# A helical minibinder for the KH-like domain of Der

The starting design is a 90-residue minibinder that lays three helices against its target, the KH-like domain of the GTPase Der from *Parasynechococcus marenigrum*.

Target sequence: RRVSTSVVNEVLKEALSWRSPPTTRGGRQGRLYYGTQVASRPPSFTLFVNDPKLFGDTYRRYVERQIREGLGFDGTPVKLYWRGKQ

Starting design: DARRILARAFEAFGGSGGIAELERAARRLRQAARRLERYTESEEEGDEEEVEELTDQLLEAMDRFDDLLISGGFSEDEVFDFIAVVANLQ

Co-folded model of the target and the binder:
Amino acid sequence: RRVSTSVVNEVLKEALSWRSPPTTRGGRQGRLYYGTQVASRPPSFTLFVNDPKLFGDTYRRYVERQIREGLGFDGTPVKLYWRGKQ
Amino acid sequence: DARRILARAFEAFGGSGGIAELERAARRLRQAARRLERYTESEEEGDEEEVEELTDQLLEAMDRFDDLLISGGFSEDEVFDFIAVVANLQ
Repeated sequence: RRVSTSVVNEVLKEALSWRSPPTTRGGRQGRLYYGTQVASRPPSFTLFVNDPKLFGDTYRRYVERQIREGLGFDGTPVKLYWRGKQ
Repeated sequence: DARRILARAFEAFGGSGGIAELERAARRLRQAARRLERYTESEEEGDEEEVEELTDQLLEAMDRFDDLLISGGFSEDEVFDFIAVVANLQ
């Protein structure tokens, strides 16, 4: 099953509006520019961010849950790939 | 605010051909995003190598656009807004 990029980004935007990534001690905050589905078996999504290191495991699991629930992949493993500078 | 960002871009880049370079970078970013989207939305399962190539091209376009905006004095928040608009994340 494939989901359009516009729908993926609607869910991501909503997820980030409910819970922003934490700001590091250095004052930098994770920013997510764009996401898209890159595979369907299993559903896999690439998330383009400013710096993957700014997204800790807890926040990544939050986003994964939002993708699974918001895009209707309940009961299906999803894979998220976090890509950015460096 | 798109008008303010555009005015700042013209002021920062306008006298040296930098606006043209920024416009080319924005076009490349939009095109790279569309290529990846069209490839992954095809009815065929994508070749993993092609997906990786298209992903790398998109990342390069984002890095170039980011670098140009930072060099022009834009804040990280302004750069984020600009990239999101260009990639059609809005």

From the binder's helices 2 and 3, Leu36, Leu58, Leu59 and Met62 gather around target Phe48, while helix 4 covers target Tyr33 and Tyr34. Acidic binder residues pair with target Arg28, Arg31, Arg41, Arg83 and Lys85.

All structures and binding effects here are computed, and none is measured. Each mutant carries substitutions in the template, the best binder up to that point, and is compared with it.

## 1. D67M and F80M

Q: Is predicted binding worse or better with D67M and F80M?

A: Most likely neither. Met67 in helix 3 gives up the salt bridge to target Lys85. In helix 4, Met80 keeps Phe80's contact with target Tyr33 but trades Arg31 and Leu32 for Lys13 and Leu16. Binder Asp81 gains a salt bridge to target Lys13, so gains and losses may cancel. The template stays.

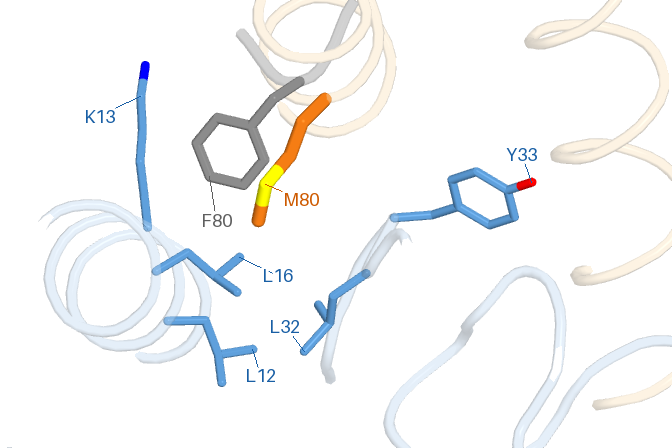
F80M near target Lys13, Leu16 and Tyr33, with the old binder overlaid on the new pose, the old side chain gray, the new one orange and target residues blue. Throughout, dashed lines are the polar contacts of just the one model drawn; the text goes by what most predictions agree on, which may be fewer bonds.

## 2. V51L

Q: In what direction, if any, would V51L move predicted binding?

A: Upward. Val51 in helix 3 rests on target Val38, whereas the longer leucine finds no steady partner, so local contacts do not explain the gain. The pose shifts, bringing binder Asp66 to target Arg31 and Tyr33, which may be what helps. This mutant becomes the template.

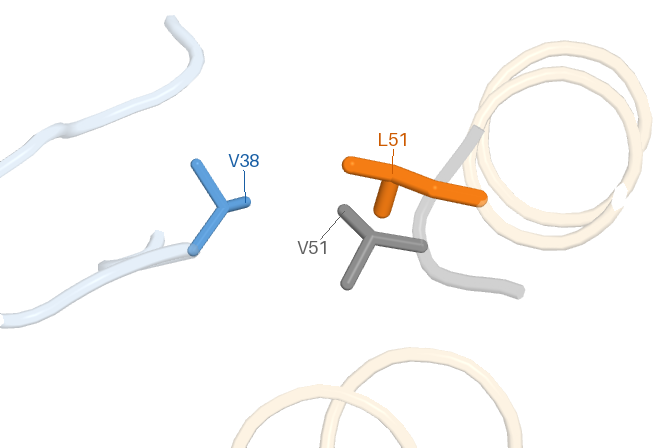
V51L beside target Val38.

## 3. F80D and A84E

Q: Is modelled binding diminished by F80D and A84E?

A: No, it is enhanced. Phe80 lies against target Lys13, Leu16, Leu32 and Tyr33. As the pose shifts again, Asp80 forms salt bridges with target Arg28 and Lys85 and hydrogen bonds with Tyr33 and Asn50. Where Ala84 had no steady contact, Glu84 pairs with target Arg31 and leans on Tyr33. Acids on helix 4 seem to suit this basic patch, and both carry forward.

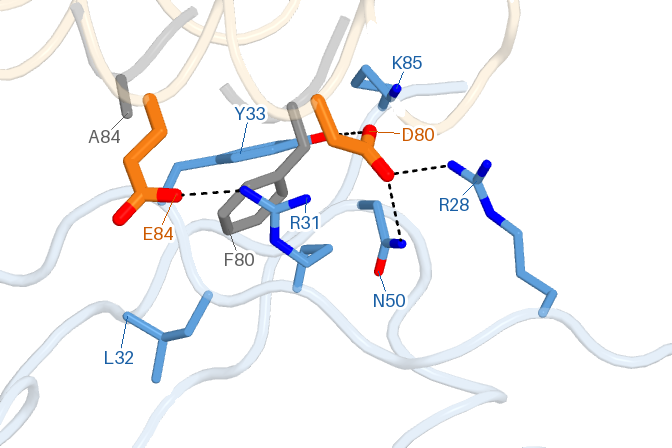
F80D and A84E near target Arg28, Arg31, Tyr33, Asn50 and Lys85, with the old binder overlaid on the new pose.

## 4. E45M and L59V

Q: Do E45M and L59V make predicted binding worse or better?

A: Much worse, most likely. In the binder's loop, Glu45 hydrogen-bonds to the backbone of target Ser40 and Arg41. Methionine's side chain cannot do that, and instead rests against target Arg2, Val38 and Ala39. Val59 keeps Leu59's contacts with target Phe48 and Arg83 but loses Gly84. Either substitution could be responsible, and neither is kept.

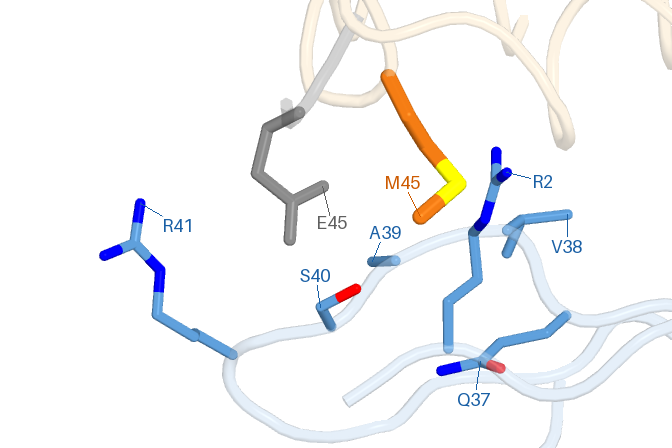
E45M beside target Arg2, Val38, Ala39, Ser40 and Arg41.

## 5. L59S and N88H

Q: Which way, if any, would L59S and N88H move computed binding?

A: Upward. Ser59 gives up Leu59's contact with target Phe48, but hydrogen-bonds to the backbone of target Gly84 and makes a backbone-to-backbone bond with Gln86. A small polar residue may let the target's tail settle against helix 3. His88 trades Asn88's bond to the backbone of target Tyr33 for contact with Asn9 and Tyr34. The pair enters the template, with their separate shares unknown.

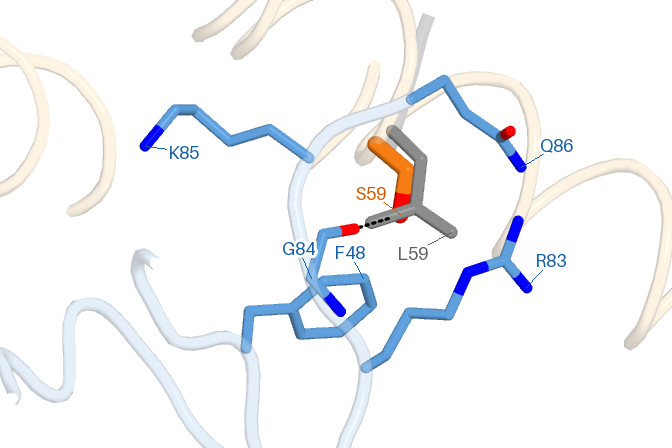
L59S near target Phe48, Arg83, Gly84 and Gln86.

## 6. T55V and D77E

Q: Is predicted binding diminished with T55V and D77E?

A: Yes, greatly. Val55 meets target Phe48 and Arg83 just as Thr55 does, though without a hydroxyl. Asp77 only grazes target Arg28 and Arg31, and Glu77 grazes Arg31 alone. Binder Thr40 loses its hydrogen bond to target Thr36, but these modest changes hardly explain so large a drop. The template stands.

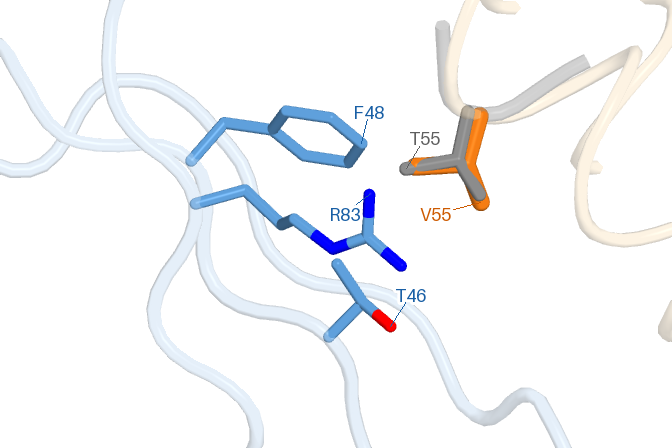
T55V beside target Thr46, Phe48 and Arg83.

## 7. A87W and H88N

Q: Should we expect worse or better binding with A87W and H88N?

A: Much worse, most likely. Ala87 sits against target Tyr34, and Trp87 reaches Tyr33 as well. Asn88, however, has no steady partner, so His88's contacts with target Asn9 and Tyr34 vanish. The bulky tryptophan may crowd helix 4, the histidine may be missed, or both. Neither substitution is retained.

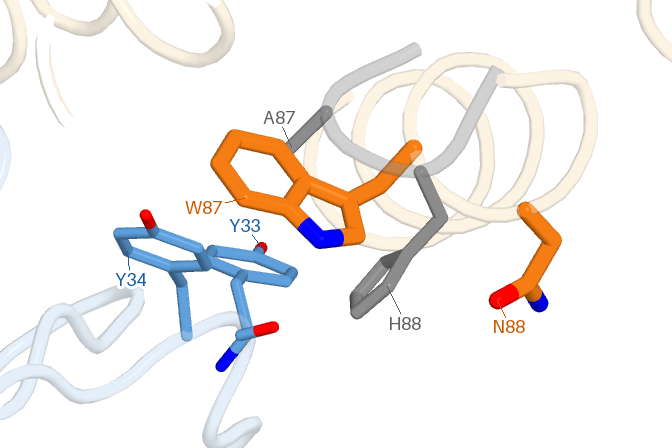
A87W and H88N near target Tyr33 and Tyr34, with the old binder overlaid on the new pose.

## 8. E60R and D63G

Q: In what direction, if any, would E60R and D63G shift modelled binding?

A: Upward. Arg60 touches target Gln86, as Glu60 did. Asp63 lies against target Lys85 and Gln86, which Gly63 only brushes. Binder Glu52 regains a salt bridge to target Arg83, while Asp66 loses one to Lys85. Less bulk or less negative charge may suit the end of the target chain, though the contacts give no clear reason. Both join the template.

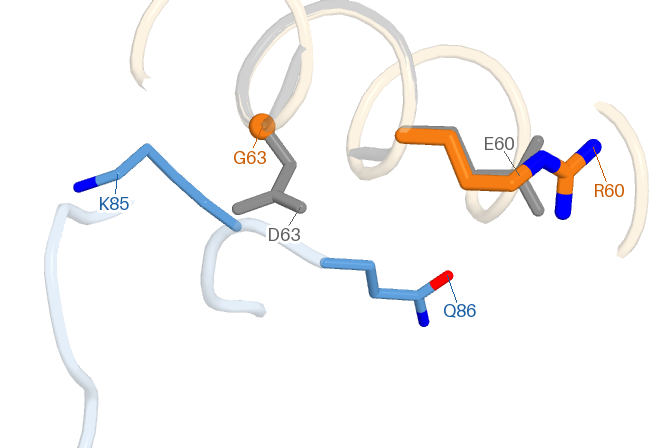
D63G and E60R beside target Lys85 and Gln86.

## 9. A33P

Q: Does A33P diminish predicted binding?

A: Yes, it does. Binder Ala33 scarcely reaches target Tyr34, whereas Pro33 rests on it and accepts a backbone hydrogen bond. Yet binder Asp77 loses its salt bridge to target Arg28, and binder Thr40 and Asp80 slip off target Thr36 and Tyr33, respectively. Proline lacks the amide hydrogen a helix needs, so it may distort helix 2. Alanine stays.

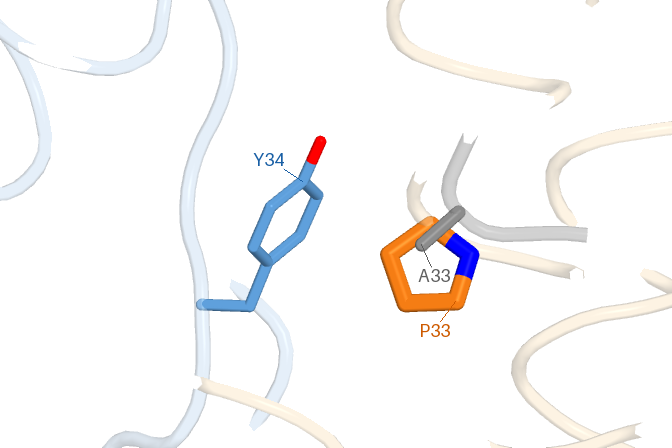
A33P beside target Tyr34.

## 10. A33P and D77Q

Q: Is computed binding worse or better when A33P comes with D77Q?

A: Worse, most likely. Pro33 again gains its contact with target Tyr34. Neutral Gln77 cannot keep Asp77's salt bridge to target Arg28 and only skims that loop. Since proline alone also lowers predicted binding, the glutamine's own effect is unclear. The template is unchanged.

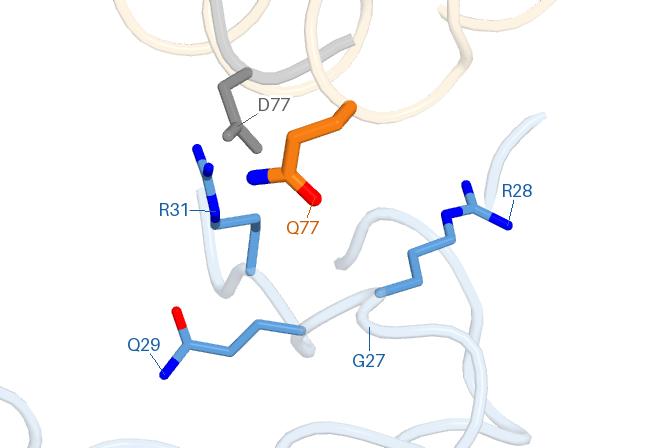
D77Q near target Gly27, Arg28, Gln29 and Arg31.

## 11. E37F and E84N

Q: Which way, if any, would E37F and E84N move predicted binding?

A: Sharply downward. Phe37 in helix 2 touches target Thr5, as Glu37 does. Shorter and uncharged, Asn84 loses Glu84's salt bridge to target Arg31 and hardly reaches Tyr33. Binder Leu58, Ala87 and His88 all leave target Tyr34. Glu84 may anchor helix 4, although the phenylalanine could share the blame. Both are dropped.

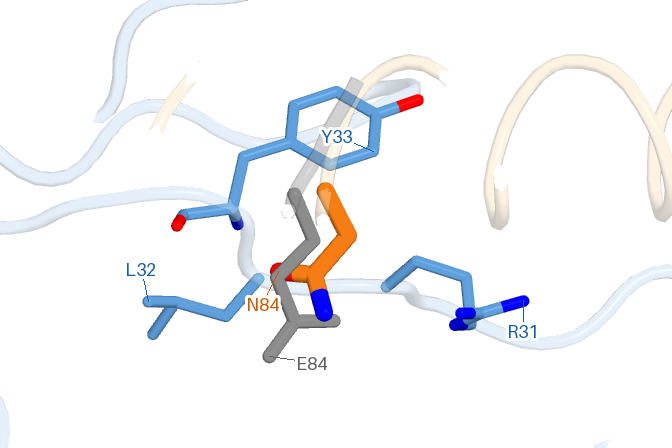
E84N near target Arg31, Leu32 and Tyr33.

## 12. G63D and E84A

Q: Is modelled binding diminished by G63D and E84A?

A: Yes, greatly. Both restore starting residues, returning an acid beside target Lys85 and Gln86 and removing the glutamate that holds target Arg31 and Tyr33. The mutant has no reliable modelled position, so its contacts cannot be read. Earlier templates tolerate Asp63 alongside Glu84, which casts suspicion on E84A without isolating it. The template remains.

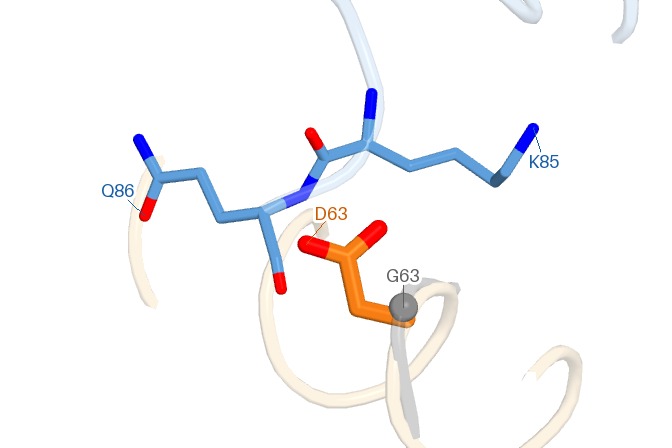
G63D near target Lys85 and Gln86, with the mutant overlaid on the template's pose.

## 13. L36V and E45Q

Q: Do L36V and E45Q leave predicted binding worse or better?

A: Worse, most likely. Leu36 spans target Thr36 and Phe48, but the shorter valine merely brushes Thr36. Glu45 has a salt bridge to target Arg2 and a hydrogen bond to Ser40, and neutral Gln45 keeps neither. Lost hydrophobic reach and lost charge are both plausible causes, and neither substitution carries forward.

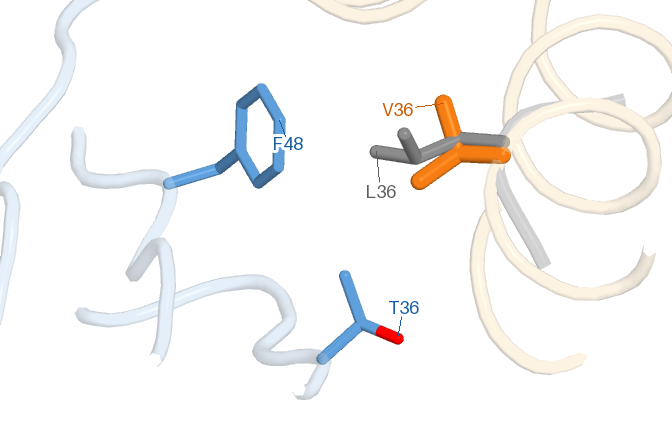
L36V beside target Thr36 and Phe48.

## 14. A33G and A87Y

Q: In what direction, if any, would A33G and A87Y move computed binding?

A: Sharply downward. Gly33, like alanine, only grazes target Tyr34, and its flexibility may loosen helix 2. Tyr87 keeps Ala87's contact with target Tyr34, but binder His88 loses that ring and Asp80 loses contact with target Tyr33. As with tryptophan, a large ring at 87 may displace its neighbors, though neither is tested alone. The template stands.

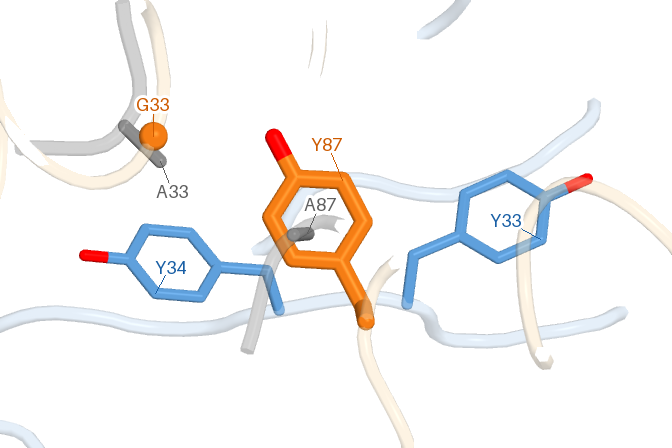
A87Y and A33G near target Tyr33 and Tyr34.

## 15. T40V and E41D

Q: Is predicted binding diminished with T40V and E41D?

A: No, it is enhanced. Val40 keeps Thr40's contact with target Thr36 but loses Gln37 and the backbone hydrogen bond to Arg2. Glu41 has no steady partner, whereas Asp41 nestles against target Ser4 and Thr5, hydrogen-bonding to Thr5's side chain and backbone. A short carboxylate suits the start of a target helix and may drive the gain, though it is not tested alone. Binder Arg34 also gains a hydrogen bond to target Tyr34. Both substitutions are kept.

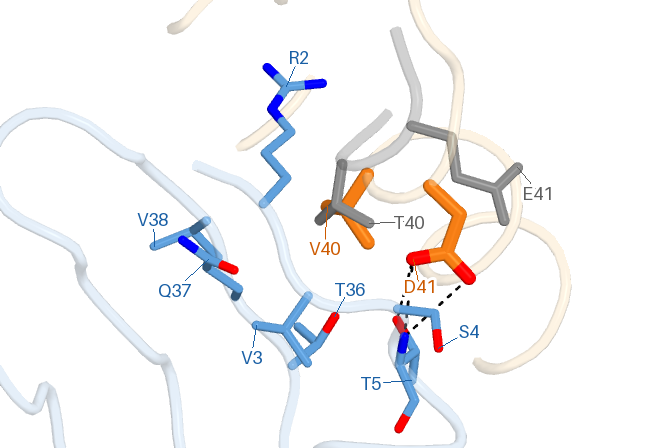
T40V and E41D near target Arg2, Ser4, Thr5, Thr36 and Gln37.

## 16. G46L and L58A

Q: Is modelled binding worse or better with G46L and L58A?

A: Much worse, most likely. In the binder's loop, Leu46 reaches target Arg2 and Val38, where glycine had no steady contact. Leu58 spans target Tyr34 and Phe48, but Ala58 reaches only Phe48. Binder Arg34 and His88 also lose target Tyr34. A hollow in the hydrophobic center is a plausible cause, as is a stiffer loop. Neither substitution is kept.

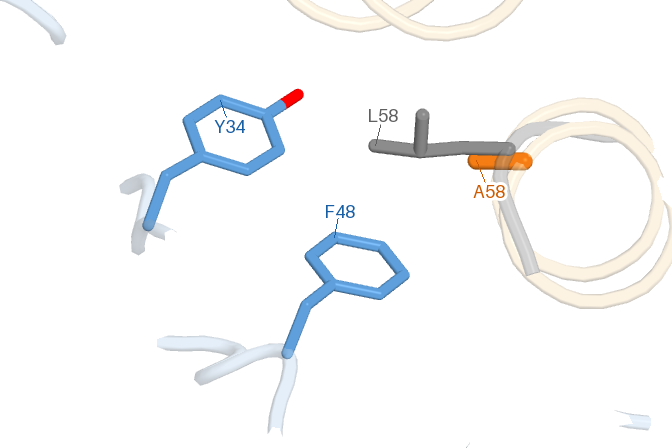
L58A beside target Tyr34 and Phe48.

## What this target wants from a binder

The best design is mutant 15, predicted to bind far better than the start and with a confidently modelled interface. It carries T40V, E41D, V51L, L59S, E60R, D63G, F80D, A84E and N88H.

Final design: DARRILARAFEAFGGSGGIAELERAARRLRQAARRLERYVDSEEEGDEEELEELTDQLSRAMGRFDDLLISGGFSEDEVDDFIEVVAHLQ

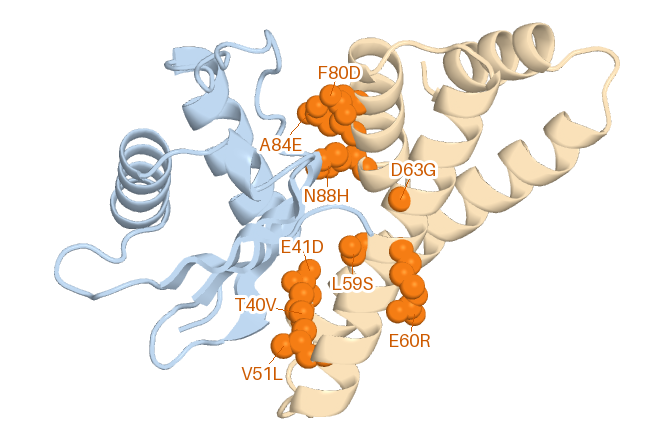
The final complex, with the target pale blue, the binder pale orange and side chains that differ from the start as orange spheres.

Most substitutions come in pairs, so preferences at single positions are inferences. The predictions favor a hydrophobic center, with binder Leu36, Leu58 and Met62 joining Thr55 around target Phe48, and Leu51 near target Val38. On helix 4, they favor acids at 80 and 84 facing target Arg31 and Tyr33, with small Ala87 and His88 against target Tyr34.

At the edges, they favor binder Asp41 at target Thr5, and Ser59, Arg60 and Gly63 along the target's tail, with Asp56 pairing with target Arg83.

The predictions argue against proline at binder position 33. More tentatively, they disfavor glycine there, large rings at 87, shortening Leu36 or Leu58, removing the charge at 45 or 84, and combining T55V with D77E.